Nanobody design against a mycobacterial TetR family regulator

The nanobody covered a largely helical surface of its target, a TetR family transcriptional regulator from Mycobacterium. Hydrophobic side chains there were bordered by acidic ones and by loops, including the tail that ends in the target's C-terminal arginine.

Target sequence: MSNVLDAISTEHRPVIEQELENRNPALFDELRRTEKPTNEQSDAVIDLLSDALMKTFGPDWVPNDYGLKIERAIDAYLETWPIYR

Starting nanobody sequence: EVQLLESGGGEVQPGGSLRLSCAASGFAVRHYSVSWYRQAPGKQREWVSTINLLGMTNYAESVKGRFTISRDNAKNTLYLQMSSLRAEDTAVYYCARKKGVLDLGGDEDDVDVWGQGTLVTVKP

Predicted structure:
């Protein structure tokens, strides 16, 4: 079964999986059992990644190299799974 | 389908105030970098302001202290509060979604969705 995370490009998937495992393993398990995310699940993923991204900022308000990876992963997630309102 | 629909334009006296709205559909405003641009007759379109995914804001120098960008995530709507309006603020105002979610810049090459525009006229 192809899950939500399998649809995301292999370049960006690892950082998403790492942050899910670290910050919300229950959501990670849900997404591994689901072929398409709900809007609520996708909101939670983006919020989780945004919180992680915030922690990468230095005093100059520039994200470090890991933060740039998170930013690109947020872009990749939204390209794969648009949140329709 | 991703769409941006501006409203709130109109005529205003110099020194007046106006709030523009941009209703978004097909995506969540709170997760993107979204911007205002404007184009005066006979001029190139210019960047006005951006708010990014984290809520950080940036403004063109010509509008700093007079304009405020904000959003209402429950209504999925972007706003531009304009005050101390001047004749040079007369333009069609466009909202736009940026490709990068942290982008605070004004480069039009980084825009992936444009609105239709709303006309603001500041009377002489």

All structures were computed, and each change's effect was inferred from those predictions rather than measured. Residues are numbered sequentially along each chain, not by an antibody scheme. All changes were in the binder, and each step was made on and compared with the current lead, the best design up to that point.

1. H31R, in CDR1, was predicted to weaken binding. The histidine had hydrogen-bonded to target D43 and rested against target I46 and I83. The variant could not be placed reliably, but arginine may have been too long for this partly hydrophobic spot, despite the acid nearby.

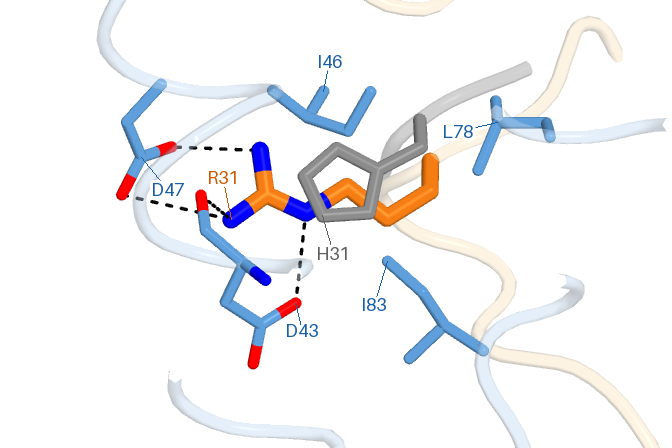
H31R is shown with target D43, I46 and I83, with the old side chain in gray, the new one in orange and target residues in blue. Each close-up shows one of several predicted models, with close polar atoms joined by dashes; the discussion ignores those that don't recur across predictions.

2. Predicted binding weakened with R30Y in CDR1. The arginine had formed a salt bridge with target D47, while lying near the like charge of target R85. No dependable structure emerged for the variant; plausibly, losing the ion pair cost more than neutral tyrosine saved in repulsion.

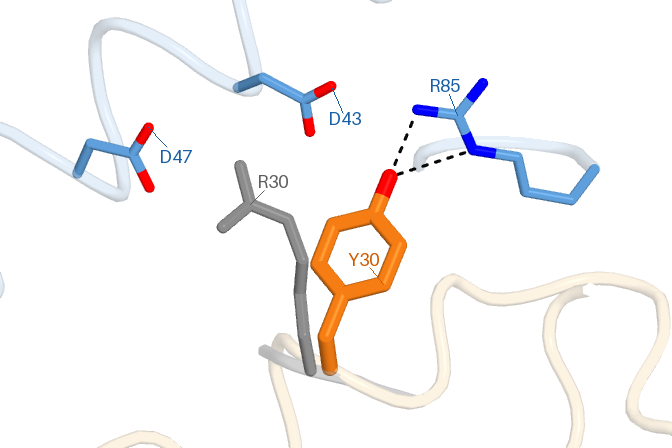
R30Y is shown beside target D43, D47 and R85.

3. F27Y in CDR1 and L53I in CDR2 were together predicted to weaken binding. Binder F27 had only grazed target I83 and R85, whereas binder L53 had packed against target I74. Isoleucine branches closer to the backbone and might have disturbed that fit, but the variant's placement was uncertain and neither change was tested alone.

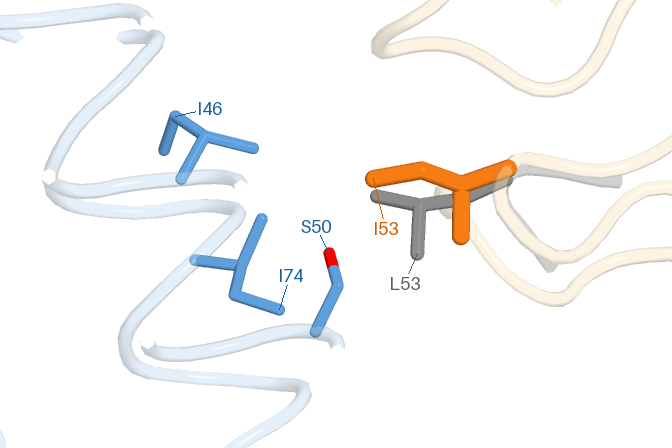
L53I is shown with target I46, S50 and I74.

4. Combining Y32V in CDR1 with L53Y in CDR2 was predicted to weaken binding greatly. Binder Y32 and L53 had covered target L78 and I74, respectively, on one helix. Shrinking one side chain while enlarging the other probably spoiled the match to this hydrophobic patch, though there was no reliable structure to confirm it.

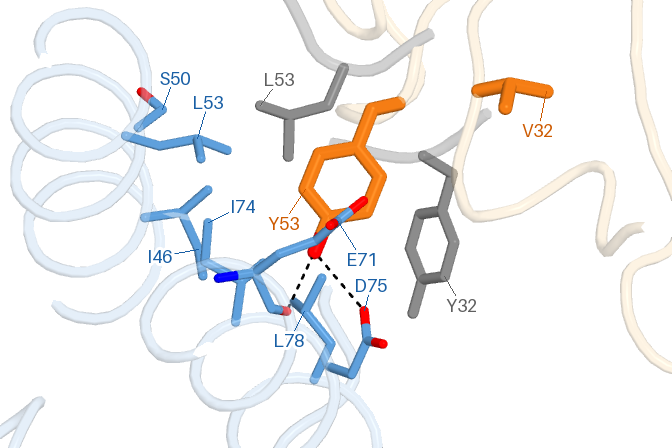
Y32V and L53Y appear near target I74, D75 and L78.

5. At the same positions, Y32N and L53K sharply weakened predicted binding. An aromatic ring and an aliphatic side chain gave way to a small amide and a charged amine. The new contacts were uncertain, but both groups would be expected to make poorer partners for target L78 and I74.

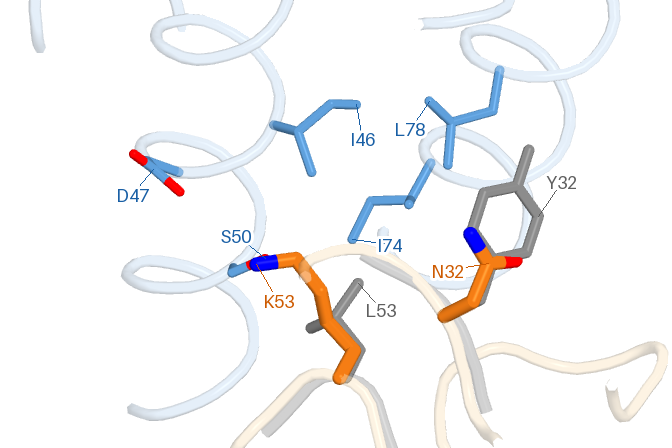
Y32N and L53K are drawn with target S50, I74 and L78.

6. The CDR1 pair G26F and A28Q was predicted to weaken binding. Binder G26 had brushed target I83, Y84 and R85, and binder A28 had rested on R85. Larger side chains may have crowded the target's tail, although the variant had no clear binding position and the two effects could not be separated.

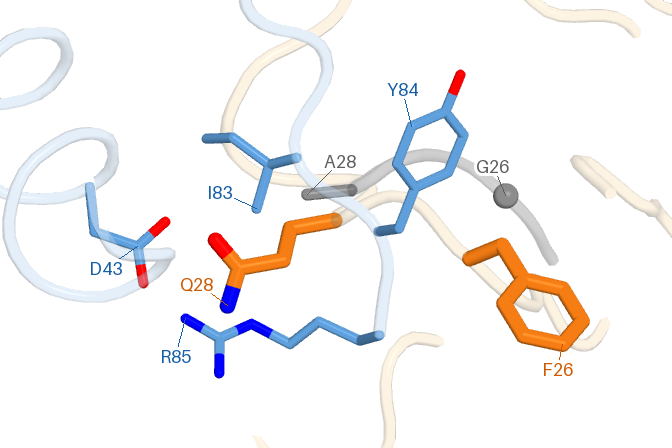
G26F and A28Q are shown alongside target I83, Y84 and R85.

7. L102Y, in CDR3, was predicted to weaken binding substantially. The leucine had fitted against target L53 and E71. The variant's geometry remained doubtful, but a rigid ring with a polar tip may have been too large for that space.

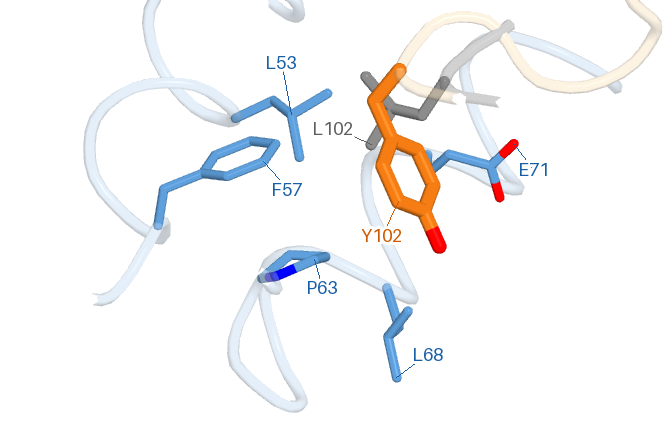
L102Y is shown among target L53, F57, P63 and E71.

8. Modelled binding was weaker with H31Y in CDR1 and M56T in CDR2. Binder H31 had contacted target D43, I46 and I83, while binder M56 had lain against the rings of target F57 and W61. Short, polar threonine would probably cover those rings less well, but the complex was uncertain and either change could have been responsible.

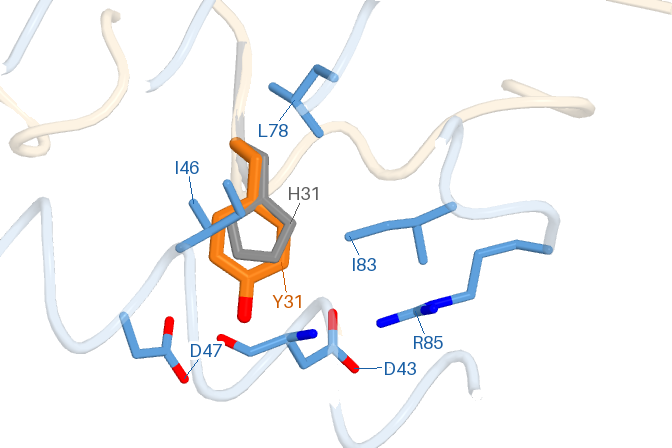
H31Y is laid onto the earlier design's pose, near target D43, I46 and I83.

9. L102W in CDR3 greatly weakened predicted binding. Tryptophan put a still larger ring where leucine had met target L53 and E71, and no trustworthy placement resulted. Together with step 7, this suggested that the site had little room for an aromatic side chain.

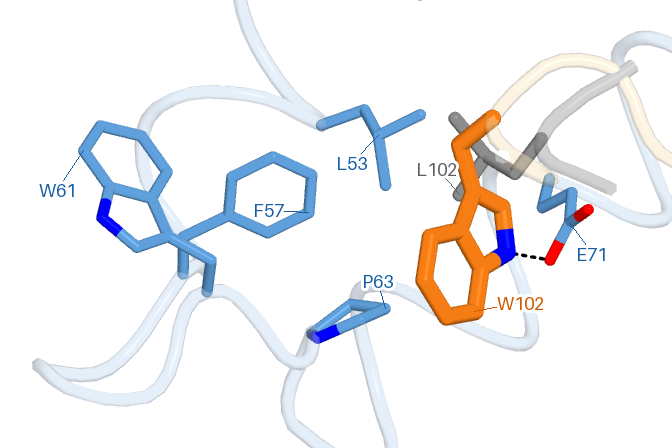
L102W is drawn with target L53, F57, W61 and E71.

10. G100T, in CDR3, was predicted to strengthen binding greatly, and the variant became the current lead. Glycine had scarcely reached target D75, whereas threonine packed against it. Elsewhere, binder L102 gained contact with target F57, and binder R30 gained a salt bridge with target D43. Besides adding surface, the branched side chain may have steadied the loop, where neighboring binder V101 lay against target I74 and made a backbone hydrogen bond to D75.

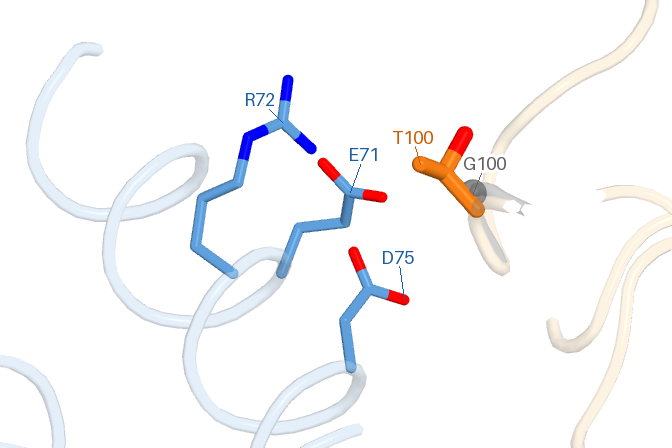
G100T is shown next to target E71, R72 and D75.

11. F27W in CDR1 left predicted binding essentially unchanged. Phenylalanine had skimmed target I83 and R85, and tryptophan added only a glancing contact with target Y84. The larger ring apparently found little to grip at this edge of the interface, and the current lead kept G100T alone.

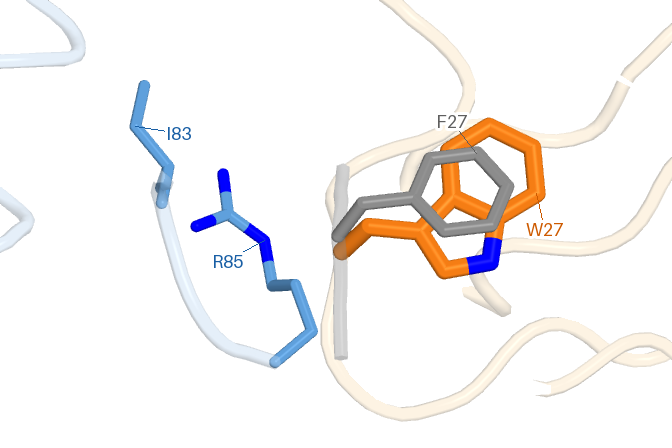
F27W appears with target I83 and R85.

12. R30Y in CDR1 with L54I in CDR2 was predicted to weaken binding severely. Tyrosine made no stable target contact in place of the salt bridges to target D43 and D47. Isoleucine kept leucine's contacts with target M54 and F57 but lost those with target S50 and L53, and binder A28 came away from target R85. Both lost charge pairing and poorer packing may have contributed.

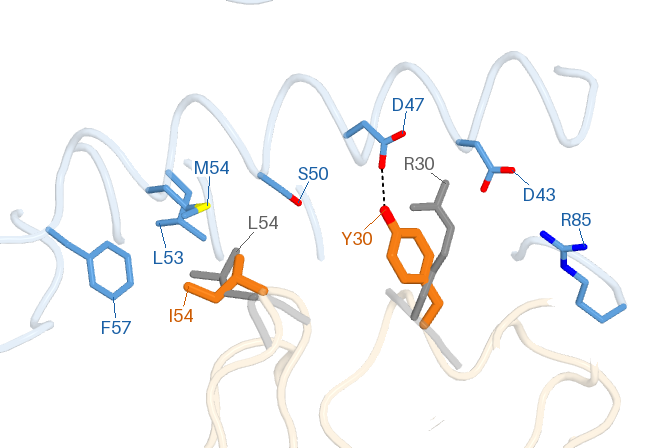
R30Y and L54I are shown with target D43, D47, S50, L53, M54 and F57.

13. Y32G in CDR1 and L54I in CDR2 together made predicted binding much weaker. Glycine removed the ring that had covered target L78, while isoleucine reshaped a side chain that had spanned target S50, L53, M54 and F57. Lost hydrophobic packing was a likely cause, but the variant could not be positioned with confidence and each change's share was unknown.

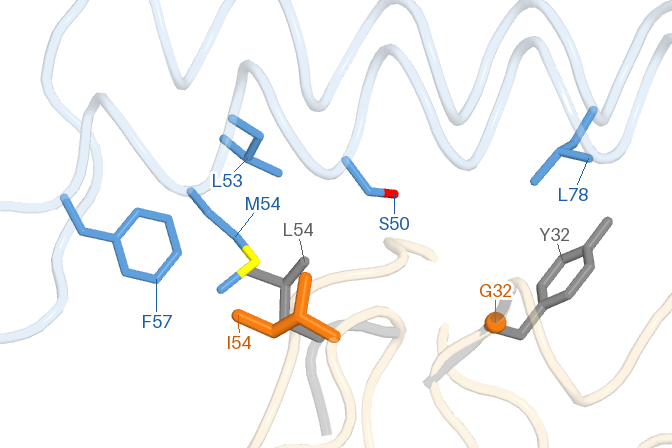
Y32G and L54I are drawn near target S50, M54, F57 and L78.

14. M56I in CDR2 and L102I in CDR3 were jointly predicted to weaken binding greatly. In the current lead, binder M56 lay against target F57; its replacement met target W61 instead. Binder I102 retained target E71 but lost target L53 and F57. Both positions thus let go of F57, suggesting that reach and branching mattered even when the side chains stayed hydrophobic.

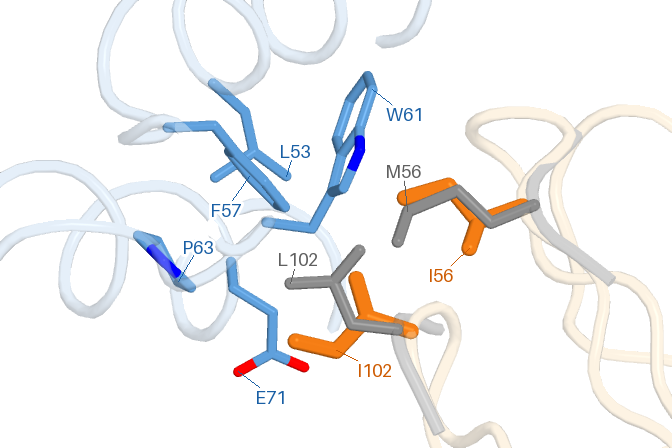
M56I and L102I appear with target L53, F57, W61 and E71.

15. On its own, H31Y in CDR1 strongly weakened predicted binding. Tyrosine kept the hydrogen bond to target D43 and the contact with target I46, and added packing against target D43 and I83, so its own contacts did not explain the result. However, binder G26 lost a backbone-to-backbone hydrogen bond with target R85, and binder R30 lost its salt bridge with D43 while moving away from R85. The bigger ring may have displaced CDR1.

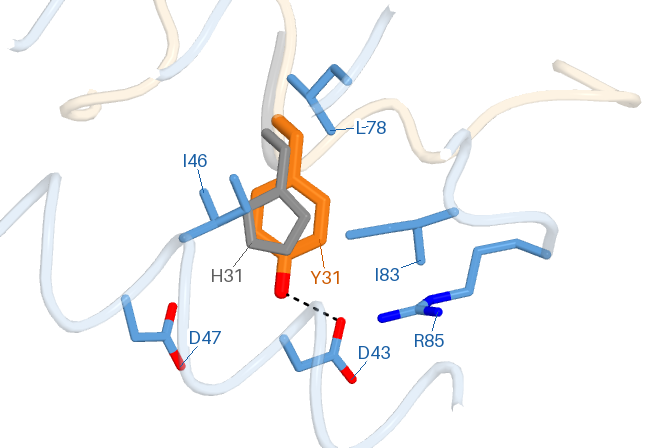
H31Y is shown with target D43, I46, I83 and R85.

16. L53S, in CDR2, was predicted to weaken binding by a wide margin. Leucine had packed against target I74, but serine found no lasting partner, and binder L102 also lost target F57. A small polar side chain probably left the hydrophobic patch uncovered, with effects that extended to CDR3.

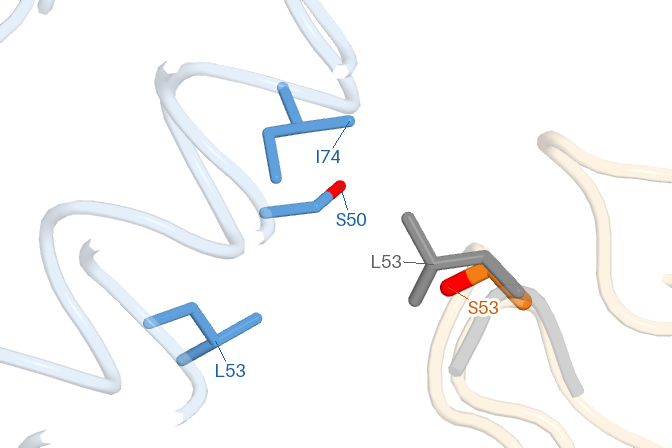
Binder change L53S is drawn beside target S50, L53 and I74.

17. F27W and R30E, both in CDR1, were predicted to strengthen binding, and both joined G100T in the current lead. Like phenylalanine, tryptophan only brushed target I83 and R85. Glutamate reversed the charge pattern at position 30: repulsion from target R85 became a salt bridge, while the bridges to target D43 and D47 became like-charge encounters. Since F27W alone had been neutral, R30E was the likelier source of the gain, though the contacts did not explain why this trade was favorable.

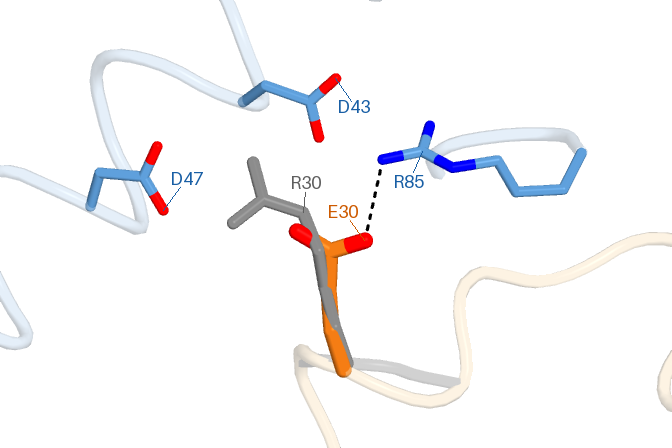
R30E is shown with target D43, D47 and R85.

The best design overall came from step 17. It carried F27W, R30E and G100T, had a confidently modelled interface, and was predicted to bind much more strongly than the starting nanobody.

Final sequence: EVQLLESGGGEVQPGGSLRLSCAASGWAVEHYSVSWYRQAPGKQREWVSTINLLGMTNYAESVKGRFTISRDNAKNTLYLQMSSLRAEDTAVYYCARKKTVLDLGGDEDDVDVWGQGTLVTVKP

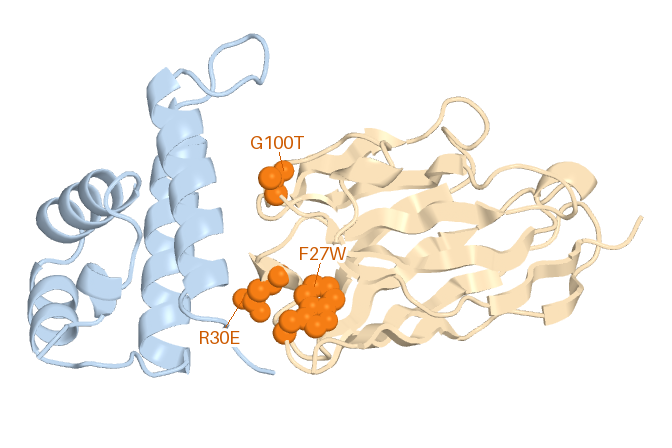
The whole final complex is shown with the target in pale blue, the binder in pale orange and the side chains changed by F27W, R30E and G100T as orange spheres.

The predictions favored a binder that covered the target's hydrophobic patch with closely fitting side chains. Binder Y32 met target L78, and binder L53 and V101 met target I74. Binder L54, M56 and L102 gathered around target F57, with both leucines also reaching target L53. At binder position 100, threonine against target D75 was much preferred to glycine.

Toward the target's tail, the predictions favored histidine at binder position 31, hydrogen-bonded to target D43, and a charged residue at position 30, with glutamate facing target R85 in the best design. Small binder residues G26 and A28, along with framework N76, also contacted R85, while position 27 accepted either phenylalanine or tryptophan.

Single changes argued against aromatic rings at binder position 102, serine at 53, arginine or tyrosine at 31, and tyrosine at 30. Smaller residues at 32, bulkier ones at 26 and 28, and beta-branched ones at 53, 54, 56 and 102 were also disfavored, though only in paired changes. On this surface, the predictions favored preserving side-chain shape as well as hydrophobic character.